# Fitting an antibody to a DUF2835 protein

How does an antibody hold a surface that mixes oily patches with exposed charges? The site on this target, a DUF2835 domain-containing protein from Gammaproteobacteria, sets leucine and tyrosine among polar side chains on a helix, beside a loop bearing an arginine. Covering nonpolar surface is generally favorable, but each charge taken out of water needs a new partner.

All structures and binding outcomes here were computed, and none was measured.

Target sequence: MANQVEIQLTINADEYLKMYQGRANDVVARAVDGRRIRFPARILQRFVTREGVSGAFIITFDEANRFRSIERKLR

Starting antibody Fv: VH: QVQLQESGPGLVKPSQTLSLTCSFSGFSLSISSFGAGWIRQPSGKGLEWLAHITSGGSTNYNPSLKSRLTISKDTSKNQVSLKITSVTAADTAVYFCARAFTNRPTYDSWGQGTLVTVSS VL: DIQMTQSTSSLSASVGDRVTITCRASQSVGILLNWYQQKPGKAVKLLIYWTNKLESGVPSRFSGSGSGTDYTLTISSLQQEDFATYFCQQAGNSPSTFGQGTKLEIK

Predicted structure:
Amino acid sequence: MANQVEIQLTINADEYLKMYQGRANDVVARAVDGRRIRFPARILQRFVTREGVSGAFIITFDEANRFRSIERKLR
Amino acid sequence: QVQLQESGPGLVKPSQTLSLTCSFSGFSLSISSFGAGWIRQPSGKGLEWLAHITSGGSTNYNPSLKSRLTISKDTSKNQVSLKITSVTAADTAVYFCARAFTNRPTYDSWGQGTLVTVSS
Amino acid sequence: DIQMTQSTSSLSASVGDRVTITCRASQSVGILLNWYQQKPGKAVKLLIYWTNKLESGVPSRFSGSGSGTDYTLTISSLQQEDFATYFCQQAGNSPSTFGQGTKLEIK
């Protein structure tokens, strides 16, 4: 069974680029349910603008906690 | 509207120091995430990145020019400057200043360039 | 230093053509790959930033793609005003480096 997690992001462009270029290339975000979620920065690339990445997102993981998908939560 | 204007000496003798100034209008260097850089282009050749200064004042230089480069920012004058010491004929080029919208050298606004010739 | 290679220095095309300009990095450069347009007597213009992001005010016929070491700029339907020289730039590693340029000329 796939698991879904909602996260809220507010990451400016420089912060995102540091994460993308950093040693682990990871973003650490807090889910709305309080869990800490770690995922590759490249997953956010299609959402990034010159202002960075902001908004609510739904991340889907498989049963082995491997990344499946990310989508922007519609308002 | 954002505009950048390079100002320079036009002609410089070998071994002298080349000083360039970039004046910005339409935005302020004192605020936000904007940085600046200098790029040059010898006649008929490609672009060579020279230096970058971040919004916070951190500097980064092209090591191929070793320690000959100095980039600085004067936010009260809304200007960025470049100095190149000990110039030779190889430093003859059109010099561009450019604005970056992050701390990385992605340049969204450029000046028109100023020609500097190094000749005795 | 990362060398950026644009294997085609000059390219002839007609209005309406689909044009692809390539850029190869000597090693992986990640997301920070930009494309610029240069015309004589005009300021250099940013077209595409961070591989595939279209700069504000740039026509949608311009697009970018790529990853790792291979990147492309595509013009889906060439217009008269698109004849210019195009440069790629990597900004992920110091020093930042440019490709040598591809001049797009009228056939």

HC and LC mark the antibody's heavy and light chains, and residues without a prefix belong to the target. Numbering is sequential along each chain.

In the starting model, the third HC loop reached D14, L17 and R50, while the LC loops covered a patch including Y20, Q45 and V48. Each step mutated the baseline, the best design up to that point.

## Step 1: HC F101R + LC G92V

HC F101 rested against R50, and LC G92 grazed Q21. As a result of these mutations, much of the predicted affinity was lost. No reliable pose emerged, but a new arginine beside R50 may have been repelled. The starting design remained the baseline.

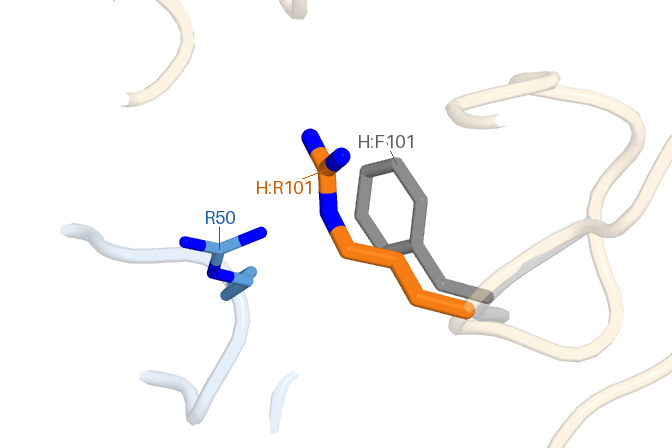
HC F101R beside R50, with the old side chain in gray, the new one in orange and the target in blue. The close-ups each come from a single predicted structure, whose polar contacts are dashed; some don't hold up in repeat predictions, and the text doesn't count them.

## Step 2: HC S33K + HC T102K

HC S33 had no steady contact, while HC T102 lay against L17. Scoring the pair suggested poorer binding, and it was dropped. The pose was uncertain, though a charged lysine would plausibly be a poor neighbor for leucine.

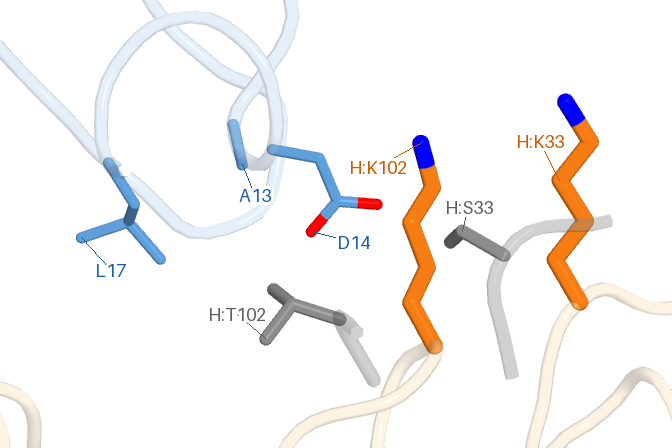
HC S33K + HC T102K, shown with A13, D14 and L17.

## Step 3: HC A36V + HC N103H

HC A36 made no consistent contact, and HC N103 sat against D14 with a backbone hydrogen bond. Once both mutations were introduced, the antibody became a tighter predicted binder and the new baseline.

HC H103 kept the same contacts, HC V36 stayed off the target, and LC Y49 eased away from R50. The contacts don't explain the gain.

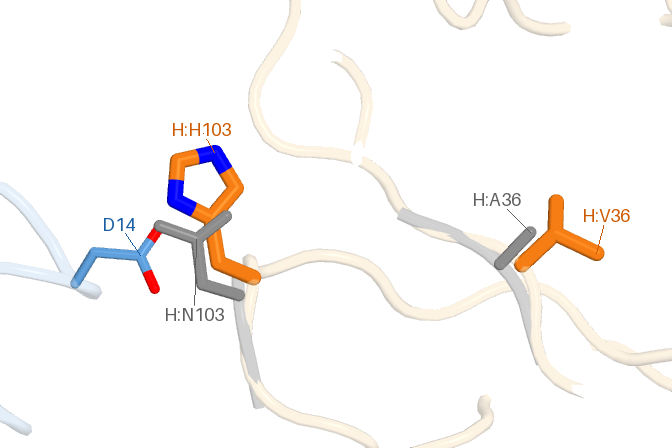
HC A36V + HC N103H, shown with D14.

## Step 4: HC T102S + LC Y49F

HC T102 leaned on L17, and the framework residue LC Y49 brushed R50. The modeled complex suggested that the pair loosened binding, so the baseline stood.

HC S102 only skimmed D14 and L17, while LC F49 still brushed R50. Losing threonine's methyl probably cost nonpolar contact, though the missing tyrosine hydroxyl may also have mattered.

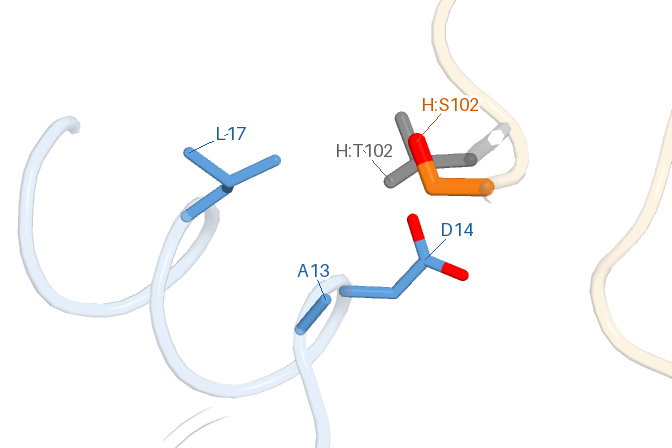
HC T102S, shown with A13, D14 and L17.

## Step 5: LC Y49T + LC N52Q

LC Y49 and LC N52 made glancing contact with R50 and Q45, respectively. With these mutations, predicted affinity fell sharply, and neither was kept. The complex could not be placed with confidence. Such light contacts hardly explain the loss, but the tyrosine ring may have supported neighboring loops.

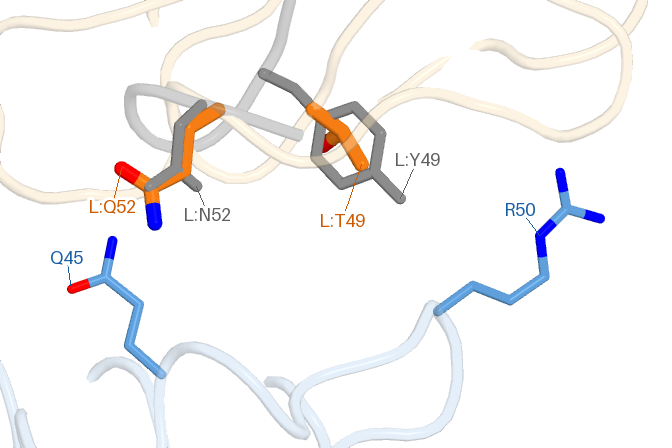
LC Y49T + LC N52Q, shown with Q45 and R50.

## Step 6: HC D108T + LC V29Y

HC D108 pressed against R50 in a salt bridge, and LC V29 just reached Q21. Scoring suggested far poorer binding, leaving the baseline in place. There was no dependable pose. Threonine cannot balance arginine's charge, which is a likely cause, although the bulky tyrosine could also have disturbed its loop.

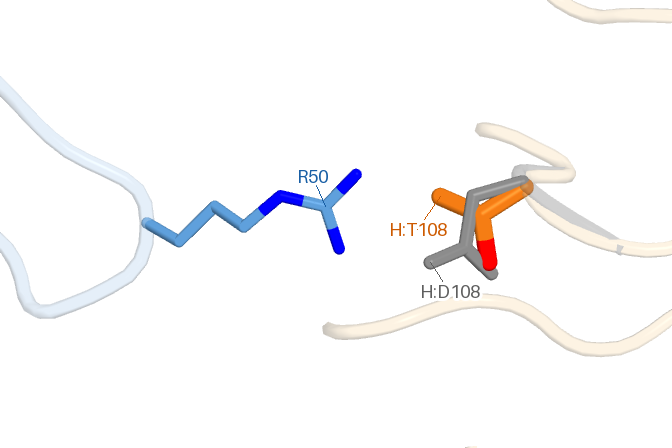
HC D108T beside R50, with the variant laid onto the earlier design's pose.

## Step 7: HC F101Y + HC D108S

Both original residues met R50, one with a ring and the other with a negative charge. With the pair introduced, the antibody became a much weaker predicted binder and was set aside. Its pose was unresolved. Removing the salt bridge was again a plausible cause, but the ring's added hydroxyl was not tested separately.

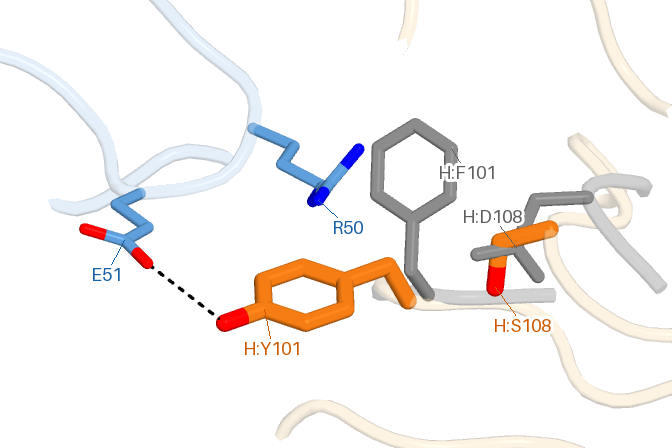
HC F101Y + HC D108S, shown with R50 and E51.

## Step 8: HC F101G + HC H103N

HC F101 covered R50, and HC H103 engaged D14. Modeling suggested that these mutations greatly loosened binding, and the baseline held. No convincing pose was found. Since the starting design had accommodated HC N103, suspicion falls more on glycine, which leaves no side chain to lie against the arginine.

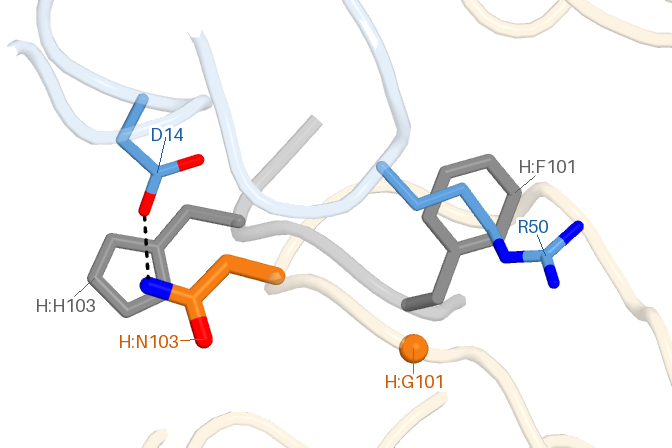
HC F101G + HC H103N, shown with D14 and R50.

## Step 9: HC H103N + LC I31E

HC H103 touched D14, while LC I31 nestled against Y20 and Q45 and made a backbone hydrogen bond to Q21. The mutations brought a large loss of predicted affinity and were discarded.

HC N103 preserved the D14 contacts. LC E31 touched and hydrogen-bonded to Y20 but lost Q45 and Q21. One hydrogen bond probably could not repay the cost of partly burying a carboxylate.

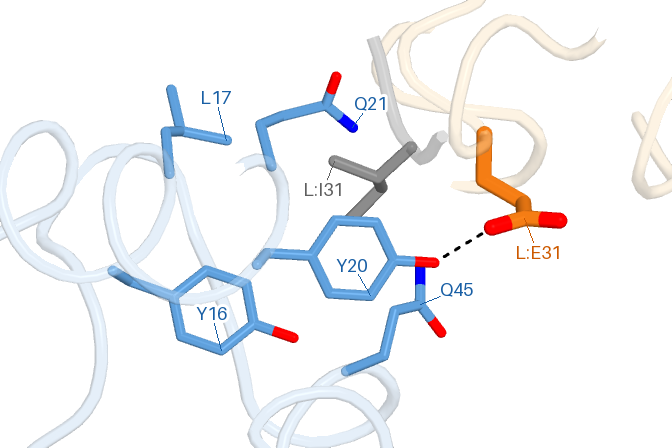
LC I31E, shown with Y16, L17, Y20, Q21 and Q45.

## Step 10: HC H103N + LC I31F

The same two residues were replaced, HC H103 at D14 and LC I31 at Y20, Q21 and Q45. Scoring suggested essentially unchanged binding, so the baseline stayed.

HC N103 held on to D14, and LC F31 spread across Y16, L17, Y20 and Q45. Q21 gained a hydrogen bond from HC R104 but lost its contacts with LC positions 31 and 32, while LC Y49 engaged T49 and the R50 backbone. Only LC position 31 differed from step 9, so the predictions clearly preferred phenylalanine to glutamate, probably because the patch is largely nonpolar.

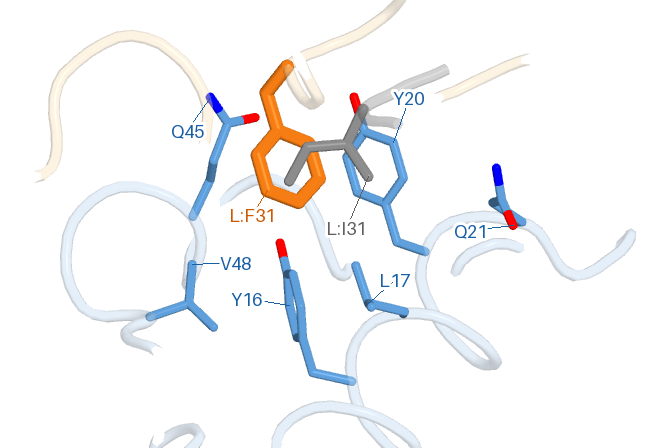
LC I31F, shown with Y16, L17, Y20, Q21, Q45 and V48.

## Step 11: LC V29I + LC I31P

LC V29 grazed Q21, to which LC I31 made its backbone hydrogen bond. Once mutated, the antibody became a weaker predicted binder and was not carried forward.

LC P31 retained Y20 and Q45, but Q21 lost its contacts with LC positions 29, 31 and 32. Proline may have reshaped the loop, at a cost that new contacts elsewhere with L17, R46 and R50 did not offset.

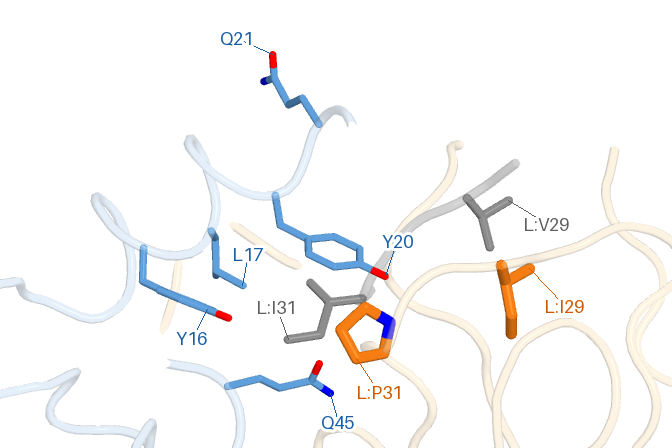
LC V29I + LC I31P, shown with Y16, L17, Y20, Q21 and Q45.

## Step 12: HC R104I + LC I31F

HC R104 hovered at the edge of D14, L17, K18 and Q21, and LC I31 lay on Y20 and Q45. The modeled complex suggested that the pair tightened binding, and it became the baseline.

HC I104 settled onto L17, and LC F31 contacted Y16, Y20, Q45 and V48. HC T102 gained A13 and HC H103 gained L17 and K18, although LC L32 lost Q21. Fuller burial of nonpolar surface probably helped, but neither mutation was tested alone.

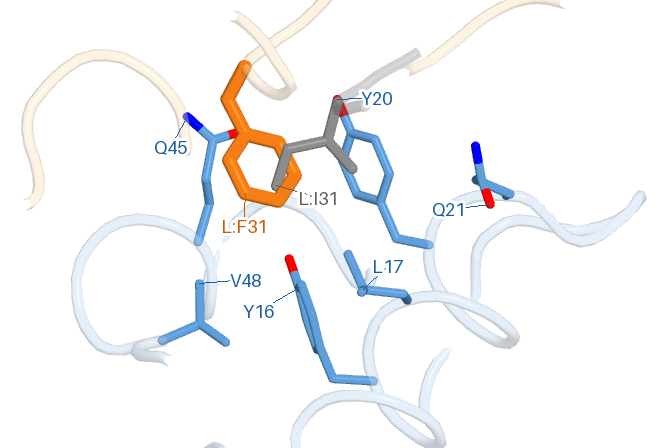
LC I31F, shown with Y16, L17, Y20, Q21, Q45 and V48.

## Step 13: LC G30Q + LC Y49N

LC G30 brushed Y20. LC Y49 now lay against T49 and R50 and hydrogen-bonded to the R50 backbone. As a result of the mutations, predicted affinity dropped steeply, and both were rejected. No trustworthy pose emerged, but asparagine was probably too short to reproduce tyrosine's contacts.

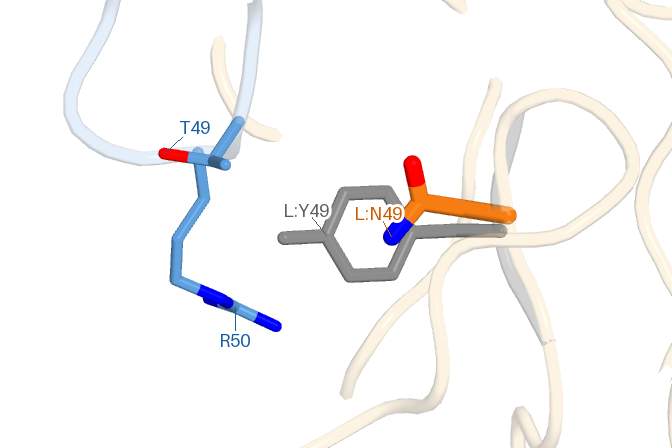
LC Y49N near T49 and R50, with the variant laid onto the earlier design's pose.

## Step 14: LC G30V + LC Y49H

LC G30, near Y20, and LC Y49, on T49 and R50, received different replacements. Scoring suggested much poorer binding, so the baseline remained. The pose was again uncertain. Histidine has a ring but lacks tyrosine's reach. This step and the previous one also removed a glycine, whose backbone freedom the loop may need.

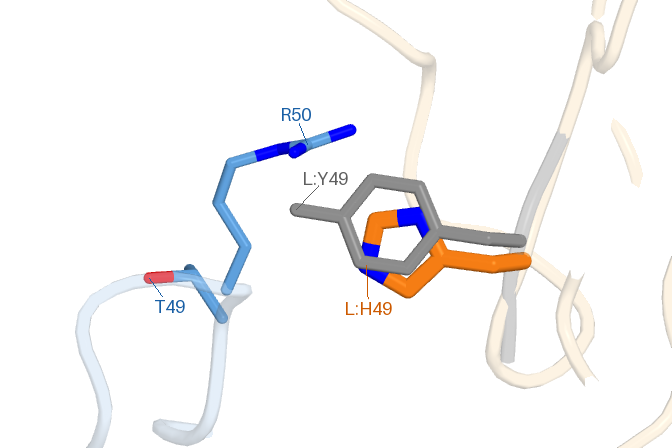
LC Y49H near T49 and R50, with the variant laid onto the earlier design's pose.

## Step 15: HC I104L + LC F31K

HC I104 rested on L17, and LC F31 covered Y16, Y20, Q45 and V48. With both replaced, the antibody became a far weaker predicted binder and was dropped. The model gave no firm placement. Leucine is a conservative swap, so exchanging the ring for a charge was the likelier cause.

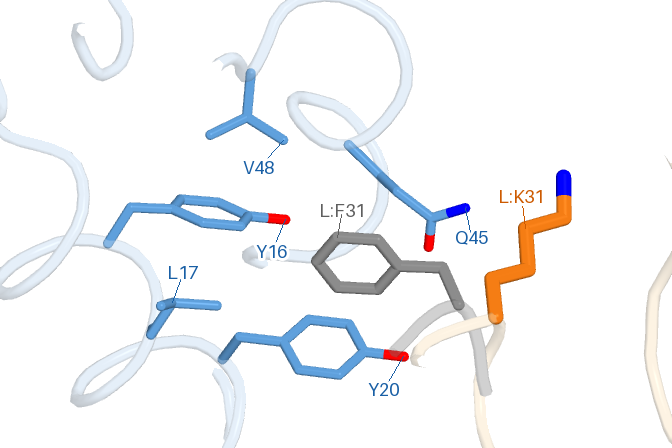
LC F31K near Y16, L17, Y20, Q45 and V48, with the variant laid onto the earlier design's pose.

## Step 16: LC K53N + LC G92R

LC K53 hydrogen-bonded to the V48 backbone, and LC G92 made a backbone hydrogen bond to Q21. The modeled complex suggested that the pair tightened binding, and both mutations were kept.

LC N53 and LC R92 preserved those bonds. LC W50 gained contact with A13, while HC T102 lost contact with D14. These small shifts leave the improvement unexplained.

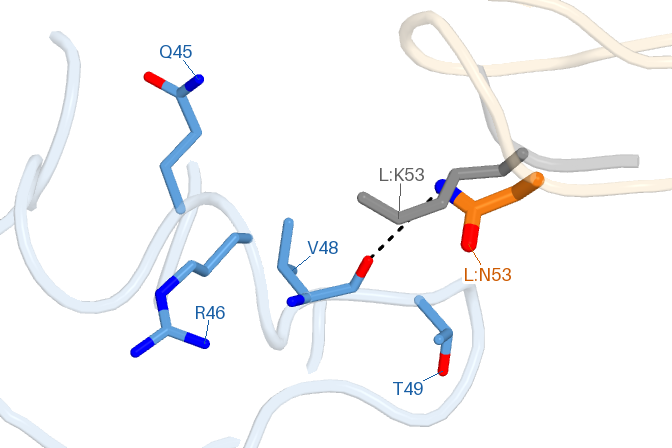
LC K53N, shown with Q45, R46, V48 and T49.

## The resulting design

The best design came from step 16 and carried HC A36V + HC N103H + HC R104I + LC I31F + LC K53N + LC G92R. It was predicted to bind far better than the start, with moderate confidence in the modeled interface.

Final sequence: VH: QVQLQESGPGLVKPSQTLSLTCSFSGFSLSISSFGVGWIRQPSGKGLEWLAHITSGGSTNYNPSLKSRLTISKDTSKNQVSLKITSVTAADTAVYFCARAFTHIPTYDSWGQGTLVTVSS VL: DIQMTQSTSSLSASVGDRVTITCRASQSVGFLLNWYQQKPGKAVKLLIYWTNNLESGVPSRFSGSGSGTDYTLTISSLQQEDFATYFCQQARNSPSTFGQGTKLEIK

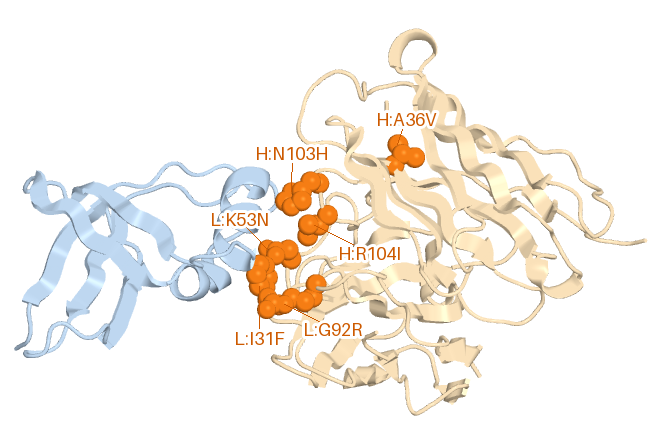
The final complex, with the target in pale blue, the antibody in pale orange and side chains that differ from the start as orange spheres.

## What this target wants

Around R50, the predictions favor aromatic rings and acids. HC F101, LC Y49 and LC W50 lay against the arginine, while HC D108 and LC E55 formed salt bridges to it.

Along the helix, they favor nonpolar cover, with HC T102 and HC I104 on L17 and LC F31 spanning Y16, Y20, Q45 and V48. Hydrogen bonds completed the interface, from HC H103 to D14, LC N53 to the V48 backbone and the LC R92 backbone to Q21.

The predictions argue against a charge or proline at LC position 31, a positive charge at HC positions 101 or 102, neutralizing HC D108, and shrinking HC F101, HC T102 or LC Y49. Because the mutations came in pairs, these single-position preferences are mostly inferences.